# Designing a minibinder against a BlaI/MecI/CopY family regulator

The surface this binder covers combines helices, a pair of strands and neighboring loops, with hydrophobic and small polar side chains lying among several basic ones. It belongs to a BlaI/MecI/CopY family transcriptional regulator from Nocardioides, and the binder is a helical protein of 83 residues.

Target sequence: MRQFGDLEAVVMDHLWSTGEPLTVRDVLERIDRDPPLAYTTVLTVMDNLHRKGFLTRKKTGRAFAYQPTKDRSAHTAELMHELLSGSGDSSVTLLRFLDQMSPAEVKRLKRALGD

Starting binder: QLFSAEESHEAYARLAEEFPAFDDFLEAETAAEKRRAFEALLEGIDRRAEEEGGEEWRRYRRDVVANLEPLVEQAEAEEEAAQ

The two are predicted to dock like this:
Amino acid sequence: MRQFGDLEAVVMDHLWSTGEPLTVRDVLERIDRDPPLAYTTVLTVMDNLHRKGFLTRKKTGRAFAYQPTKDRSAHTAELMHELLSGSGDSSVTLLRFLDQMSPAEVKRLKRALGD
Amino acid sequence: QLFSAEESHEAYARLAEEFPAFDDFLEAETAAEKRRAFEALLEGIDRRAEEEGGEEWRRYRRDVVANLEPLVEQAEAEEEAAQ
């Protein structure tokens, strides 16, 4: 199972939350740290995420704007699928997961599936 | 010796404005393209150091090597592993 490093996760969270393409500068300005991160630190993370296939980019003027290849829910669903595929018996794993849900959560899920 | 975080922002904005090789570096799709653009960026910086007196531009060079060459090396390693 693949997980983001700490700064990678922060960058992805900003890109998913914003919902529009961002440049390295845009991301740098949104990350509220003291001391602030160096430009090259954010560039490195975004370049790595792009090369790993988590971001696409398009040139706008003189800079690249990056956006996630998948939205947050699609990415999360892919991770859940990978976990289930690695569990040996995905039906049993799903039943165990559902058993841990509250009755309210189960009712909401049944409604979403059965309408 | 290297740029602080605040200095880095201005320094790399200046590189983007003044050196086409930095755009080429960002646009590179292959490790070979990225290496070539990196080397061209260093050559451009070295030329400015000769023309303008070199202490500031040598600092740019050190920062570019320290921070951008690892991206080139990573791209090269990934392509090597994929073959």

All structures and binding effects described here are computed, and none is measured. Mutations are always in the binder, and each candidate is built on and compared with the baseline, the best design so far.

## Candidate 1: positions 12 and 71

This candidate has phenylalanine in place of Tyr12, which packs on the target's Tyr39 and Thr40, and glutamate in place of Leu71, which rests on its Thr44. Predicted affinity is lower, and no reliable pose emerges. Losing the hydroxyl or charging a nonpolar contact could each be responsible.

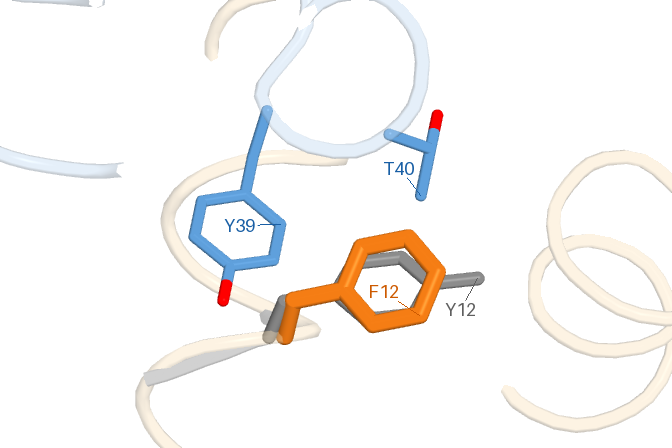
Phenylalanine in place of Tyr12, overlaid on the baseline pose near target Tyr39 and Thr40, with the old side chain gray, the new one orange and target residues blue. The close-ups each come from a single predicted structure, whose polar contacts are dashed; the description keeps to bonds found in a majority of the models.

## Candidate 2: position 16

Phenylalanine goes in place of Ala16, a first-helix residue that grazes the target's Arg62. The mutation is predicted to destabilize the complex. The binder's placement becomes uncertain, so contacts cannot explain why the ring is unhelpful in this sequence.

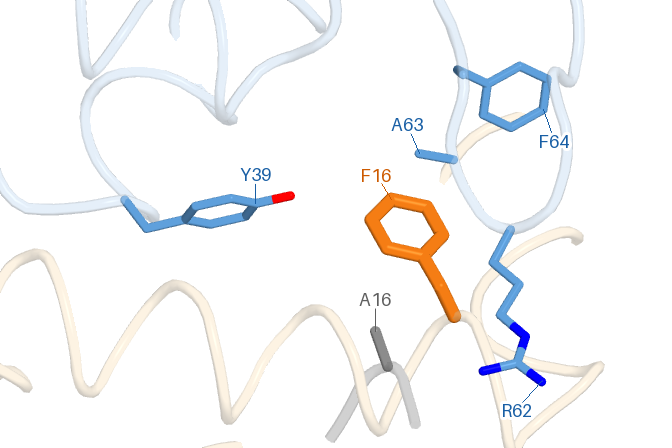
Phenylalanine in place of Ala16, with target Tyr39, Arg62, Ala63 and Phe64.

## Candidate 3: positions 12, 22 and 27

The mutations are lysine in place of Tyr12, tyrosine in place of Phe22 and glutamine in place of Glu27. On the target, Tyr12 covers Tyr39 and Thr40, Phe22 brushes Tyr39 and Leu43, and Glu27 packs on Phe64 and forms a salt bridge with Lys59. The modelled interaction gets weaker, with no dependable arrangement. Giving up both an aromatic contact and a charge pair may contribute.

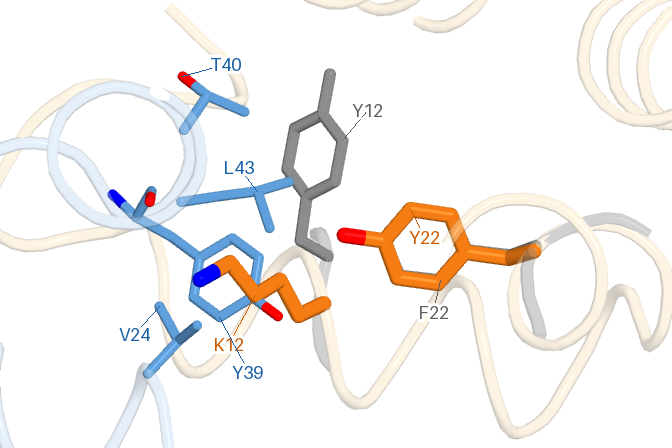
Lysine in place of Tyr12 and tyrosine in place of Phe22, overlaid on the baseline pose near target Tyr39, Thr40 and Leu43.

## Candidate 4: position 26

Here phenylalanine stands in place of Leu26, a second-helix residue that packs on the target's Leu43 and Phe64 and hydrogen-bonds through its backbone to Arg57. The change is computed to be unfavorable, and the pose is unresolved. Both side chains are hydrophobic, so leucine's shape may be what suits this spot.

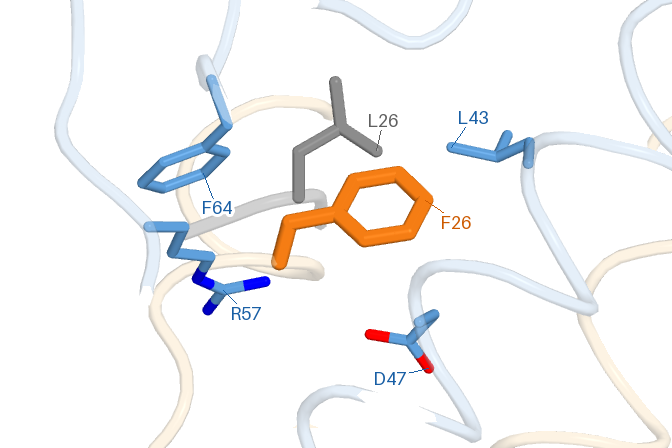
Phenylalanine in place of Leu26, with target Leu43, Arg57 and Phe64.

## Candidate 5: positions 26, 28 and 78

Phenylalanine in place of Leu26 returns, with serine in place of Ala28 and arginine in place of Glu78. Leu26 sits on the target's Leu43 and Phe64, Ala28 skims its Arg57, and Glu78 pairs with its Arg51. Predicted affinity is lower, and the docking is uncertain. Phe26 is already unfavorable alone, and Arg78 may add repulsion from the target's Arg51.

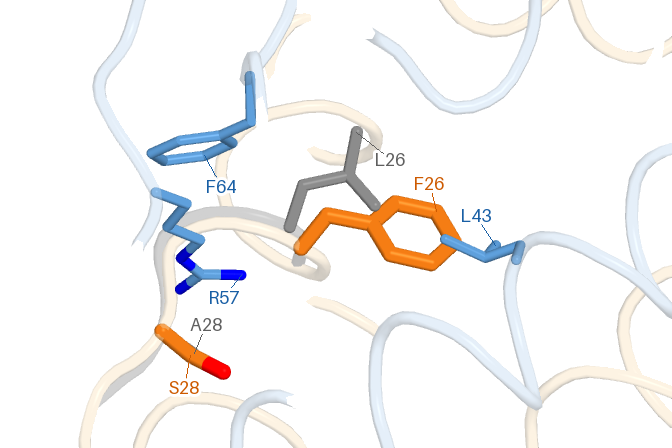
Phenylalanine in place of Leu26 and serine in place of Ala28, overlaid on the baseline pose near target Leu43, Arg57 and Phe64.

## Candidate 6: positions 26 and 78

Lysine in place of Leu26 alters the contact with the target's Leu43 and Phe64, while isoleucine in place of Glu78 alters the partner of its Arg51. Together they are predicted to destabilize the complex, leaving no trustworthy pose. A charge on a hydrophobic patch and a missing salt bridge are both plausible costs.

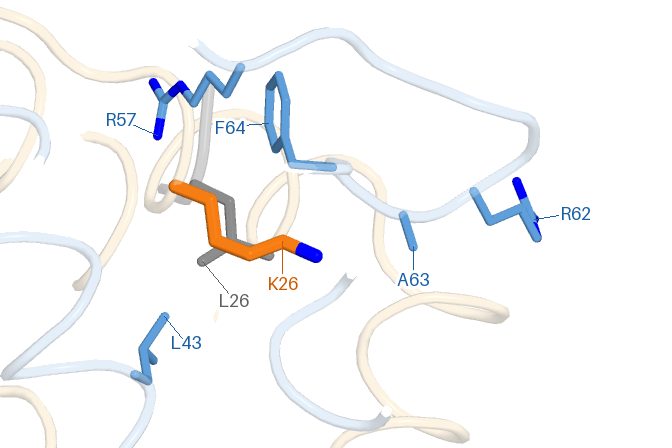
Lysine in place of Leu26, with target Leu43, Arg57 and Phe64.

## Candidate 7: position 68

Methionine goes in place of Leu68, which only just reaches the target's Thr40 and Leu43 from the fourth helix. The modelled interaction gets weaker. With no settled pose, the cost of this conservative mutation is unexplained.

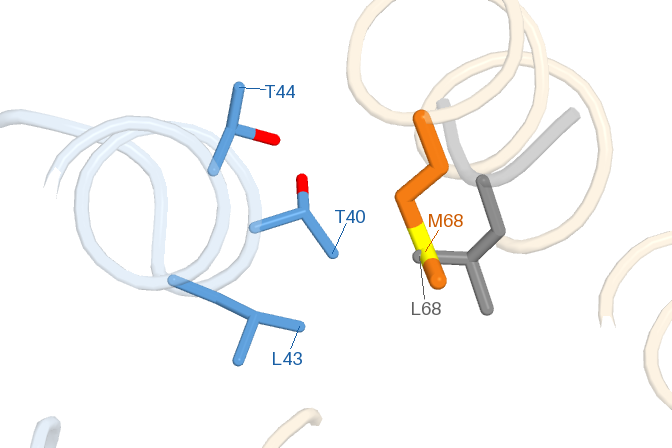
Methionine in place of Leu68, with target Thr40, Leu43 and Thr44.

## Candidate 8: positions 27 and 68

This candidate carries histidine in place of Glu27, which meets the target's Lys59 and Phe64, and phenylalanine in place of Leu68, lightly touching its Thr40 and Leu43. The pair is computed to be unfavorable, and the binder cannot be placed reliably. Histidine lacks the negative charge that complements lysine, though either mutation could be responsible.

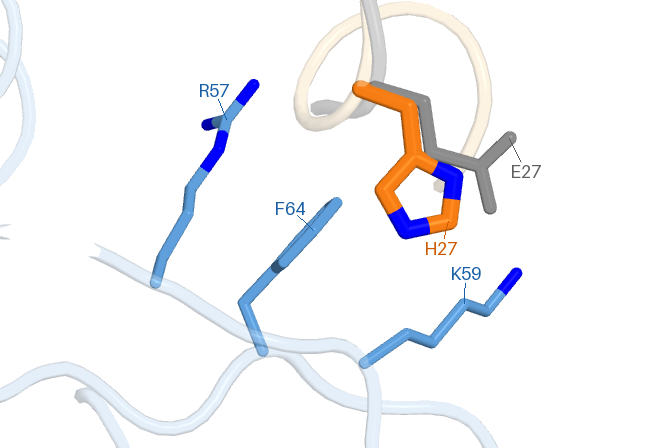
Histidine in place of Glu27, overlaid on the baseline pose near target Arg57, Lys59 and Phe64.

## Candidate 9: position 16

Leucine is tried in place of Ala16, at the edge of the target's Arg62. Predicted affinity is lower, and the pose is again uncertain. Added hydrophobic bulk here apparently does not help on its own.

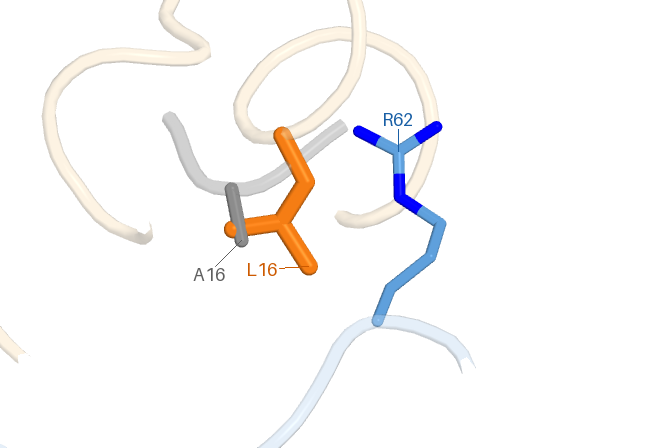
Leucine in place of Ala16, overlaid on the baseline pose near target Arg62.

## Candidate 10: positions 9, 17 and 27

This sequence has leucine in place of His9, arginine in place of Glu17 and aspartate in place of Glu27. On the target, His9 hydrogen-bonds to Arg25, Glu17 grazes Arg62, and Glu27 contacts Lys59 and Phe64. The set is predicted to destabilize the complex, and no clear binding mode results. Arg17 may repel the target's Arg62, and the shorter aspartate may struggle to reach its Lys59.

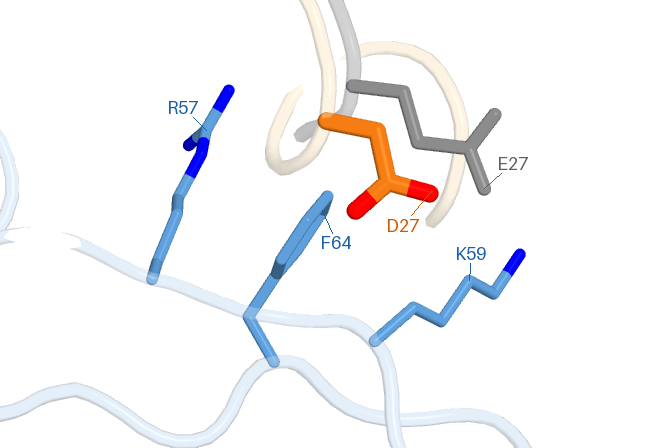
Aspartate in place of Glu27, overlaid on the baseline pose near target Arg57, Lys59 and Phe64.

## Candidate 11: positions 5 and 51

Glutamate goes in place of Ala5, which nestles against the target's Pro36, Leu37 and Ala38, and arginine in place of the binder's Glu51, which has no consistent target contact. The modelled interaction gets weaker, without a dependable pose. The nonpolar loop may accommodate glutamate poorly, although that mutation is not tested alone.

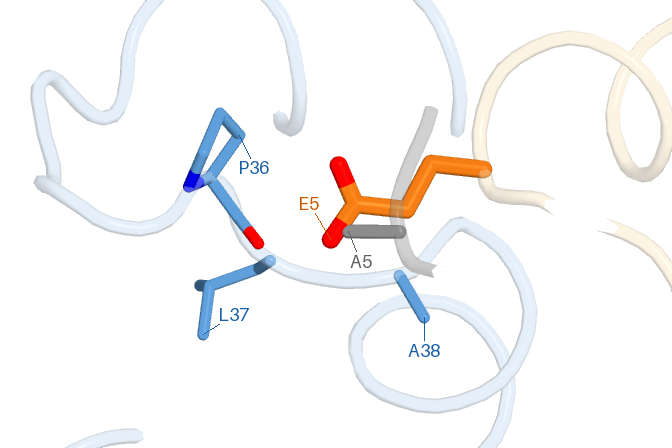
Glutamate in place of Ala5, with target Pro36, Leu37 and Ala38.

## Candidate 12: position 71

Methionine stands in place of Leu71, the fourth-helix residue resting on the target's Thr44. Predicted affinity is much higher, and this becomes the baseline. Met71 keeps that contact and also reaches the target's Leu43 and Asp47. Its longer, flexible side chain probably follows the target helix more closely than branched leucine does.

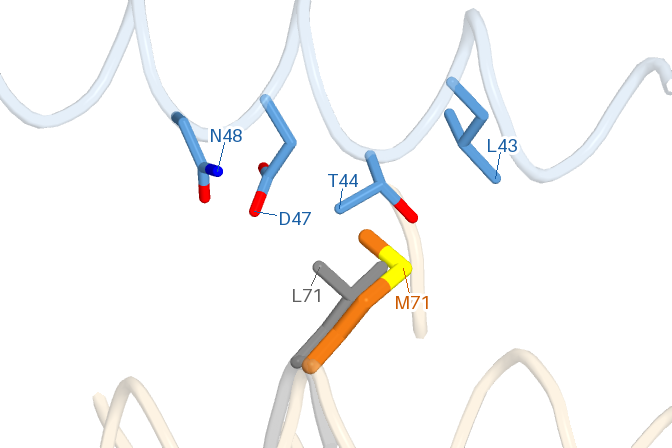
Methionine in place of Leu71, with target Leu43, Thr44, Asp47 and Asn48.

## Candidate 13: positions 27 and 34

Tryptophan in place of Glu27 comes with histidine in place of Lys34. The old residues form salt bridges with the target's Lys59 and Asp47, respectively, and Glu27 also touches its Phe64. The modelled interaction gets much weaker.

Trp27 packs on Lys59 and Phe64 without pairing charges, and His34 makes no lasting contact. Elsewhere, binder Asp23 loses its salt bridge to target Arg62, while binder Gln74 gains a hydrogen bond to target Arg51. The lost charge pairs likely outweigh what is gained.

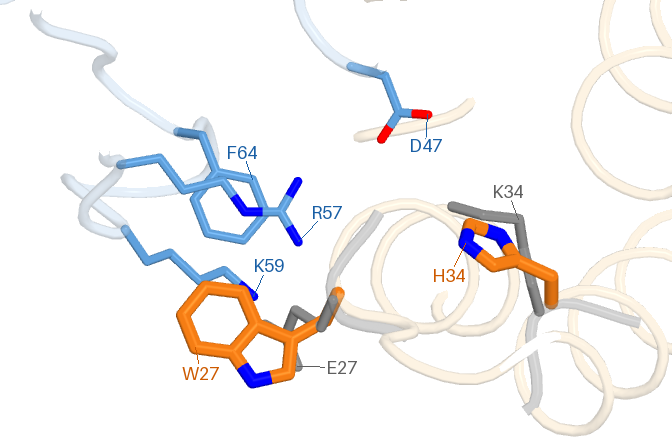
Tryptophan in place of Glu27 and histidine in place of Lys34, with target Asp47, Lys59 and Phe64.

## Candidate 14: position 78

Proline goes in place of Glu78, the salt-bridge partner of the target's Arg51. This is computed to be unfavorable. Pro78 has no persistent target contact, so the missing charge pair is a likely cause, though proline may also disturb the fourth helix.

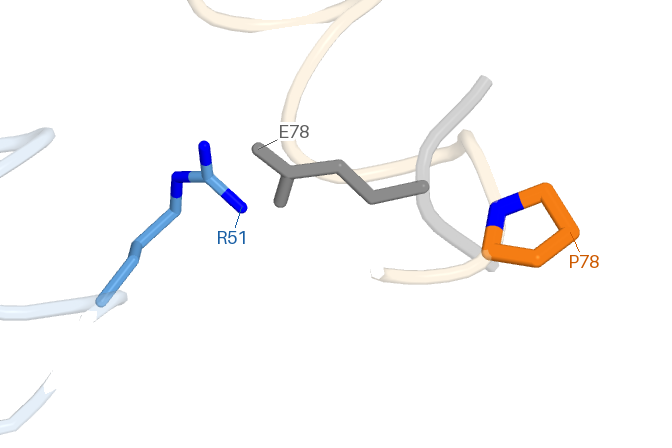
Proline in place of Glu78, with target Arg51.

## Candidate 15: position 16

Tyrosine is tried in place of Ala16, whose backbone hydrogen-bonds to the target's Arg62 in this baseline. The mutation is predicted to destabilize the complex severely. No reliable pose remains to show whether the ring, its hydroxyl or something else is responsible.

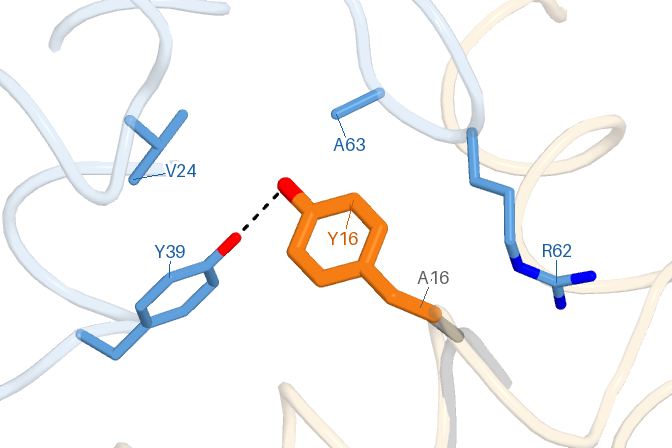
Tyrosine in place of Ala16, with target Tyr39, Arg62 and Ala63.

## Candidate 16: positions 9 and 64

This candidate has valine in place of His9, which now packs on the target's Leu28, and alanine in place of the binder's Val64, which makes no regular target contact. Predicted affinity is higher, and both mutations join the baseline.

Val9 packs on the target's Arg25, while Ala64 stays out of contact. Binder Ser8 loses its packing on target Ala38, and binder Asn67 its hydrogen bond to target Thr40. These contacts do not readily explain the gain, and neither mutation can be credited alone.

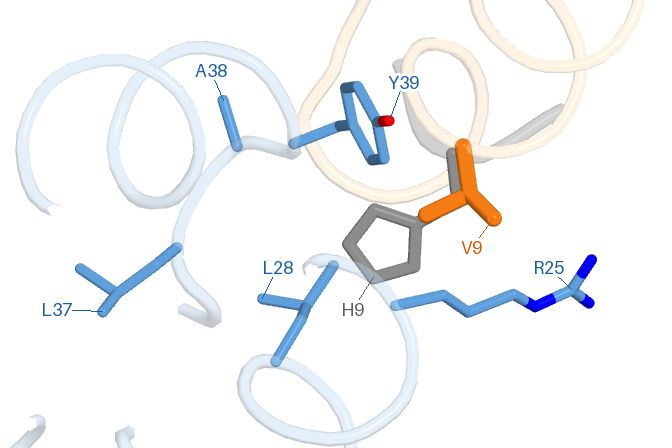
Valine in place of His9, with target Arg25, Leu28, Ala38 and Tyr39.

## Candidate 17: positions 12 and 71

Lysine goes in place of Tyr12, which covers the target's Tyr39 and Thr40, and leucine in place of Met71, which spans its Leu43, Thr44 and Asp47. The pair is computed to be strongly unfavorable, and the pose becomes uncertain. Undoing the helpful methionine probably accounts for some of this, and losing the aromatic ring may add to it.

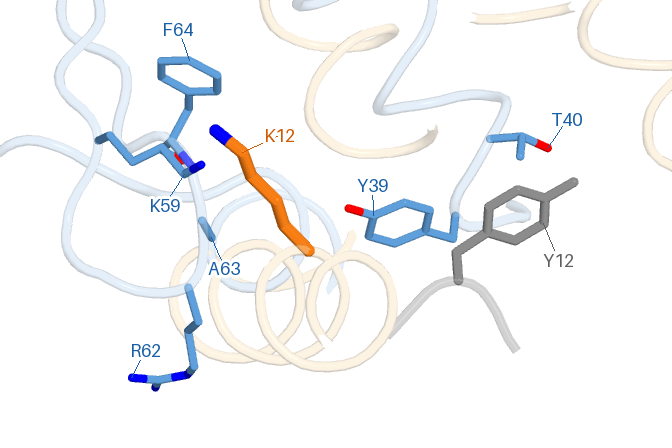
Lysine in place of Tyr12, overlaid on the baseline pose near target Tyr39 and Thr40.

## Candidate 18: positions 13, 16 and 23

The mutations are glutamate in place of Ala13, phenylalanine in place of Ala16 and glutamine in place of Asp23. Ala13 has no stable target contact, while Ala16 and Asp23 lightly touch the target's Arg62 and Lys59, respectively. The combination is predicted to stabilize the complex and becomes the baseline.

Glu13 forms salt bridges with the target's Arg25 and Arg62, Phe16 packs on its Arg62, Ala63 and Phe64, and Gln23 hydrogen-bonds to its Lys59. Binder Glu10 and Glu17 also pair with Arg62, and Val9 gains target Tyr39, while Met71 loses target Leu43. Phe16 alone was unfavorable in the starting sequence, so its fit may depend on context, perhaps on acidic neighbors positioning Arg62. The credit belongs to the set.

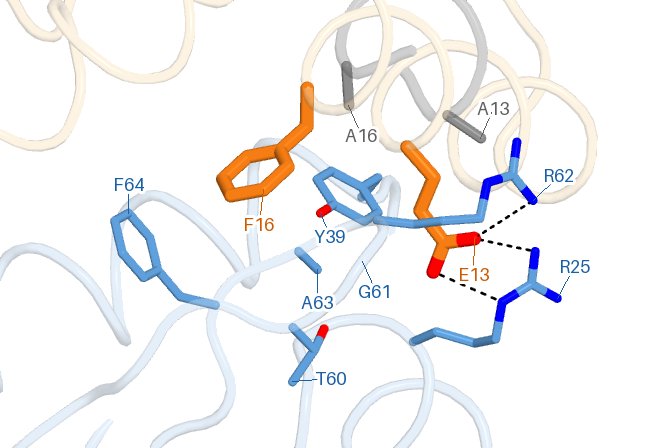
Phenylalanine in place of Ala16 and glutamate in place of Ala13, with target Arg25, Arg62, Ala63 and Phe64.

## What this target wants from a binder

The best design overall is candidate 18, which carries Val9, Glu13, Phe16, Gln23, Ala64 and Met71. Its predicted affinity is much higher than the starting binder's, and its interface is modelled with confidence.

Final binder: QLFSAEESVEAYERLFEEFPAFQDFLEAETAAEKRRAFEALLEGIDRRAEEEGGEEWRRYRRDAVANLEPMVEQAEAEEEAAQ

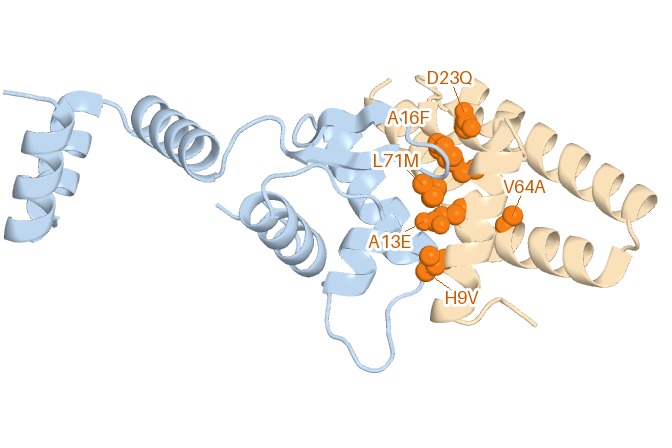
The final complex, with the target pale blue, the binder pale orange and side chains that differ from the start as orange spheres.

The predictions favor hydrophobic packing bordered by complementary charges. The clearest single gain is flexible Met71 against the target's Thr44 and Asp47. Binder Leu26 suits the target's Leu43 and Phe64, aromatic Tyr12 covers its Tyr39 and Thr40, and small Ala5 and Val9 sit by its Pro36 and Arg25, respectively.

Around these, the predictions favor acidic side chains facing the target's basic ones: binder Glu10, Glu13 and Glu17 at the Arg25 and Arg62 patch, Glu27 at Lys59, and Glu78 at Arg51. Binder Lys34 supplies the opposite charge for target Asp47. Phe16 is favored only in the sequence that also has Glu13 and Gln23.

The computed results argue against enlarging position 16 in isolation, phenylalanine at 26, methionine at 68 and proline at 78. They also discourage removing salt bridges or charging the nonpolar contacts at binder positions 5, 12, 26 and 71, although that evidence comes mostly from combined mutations.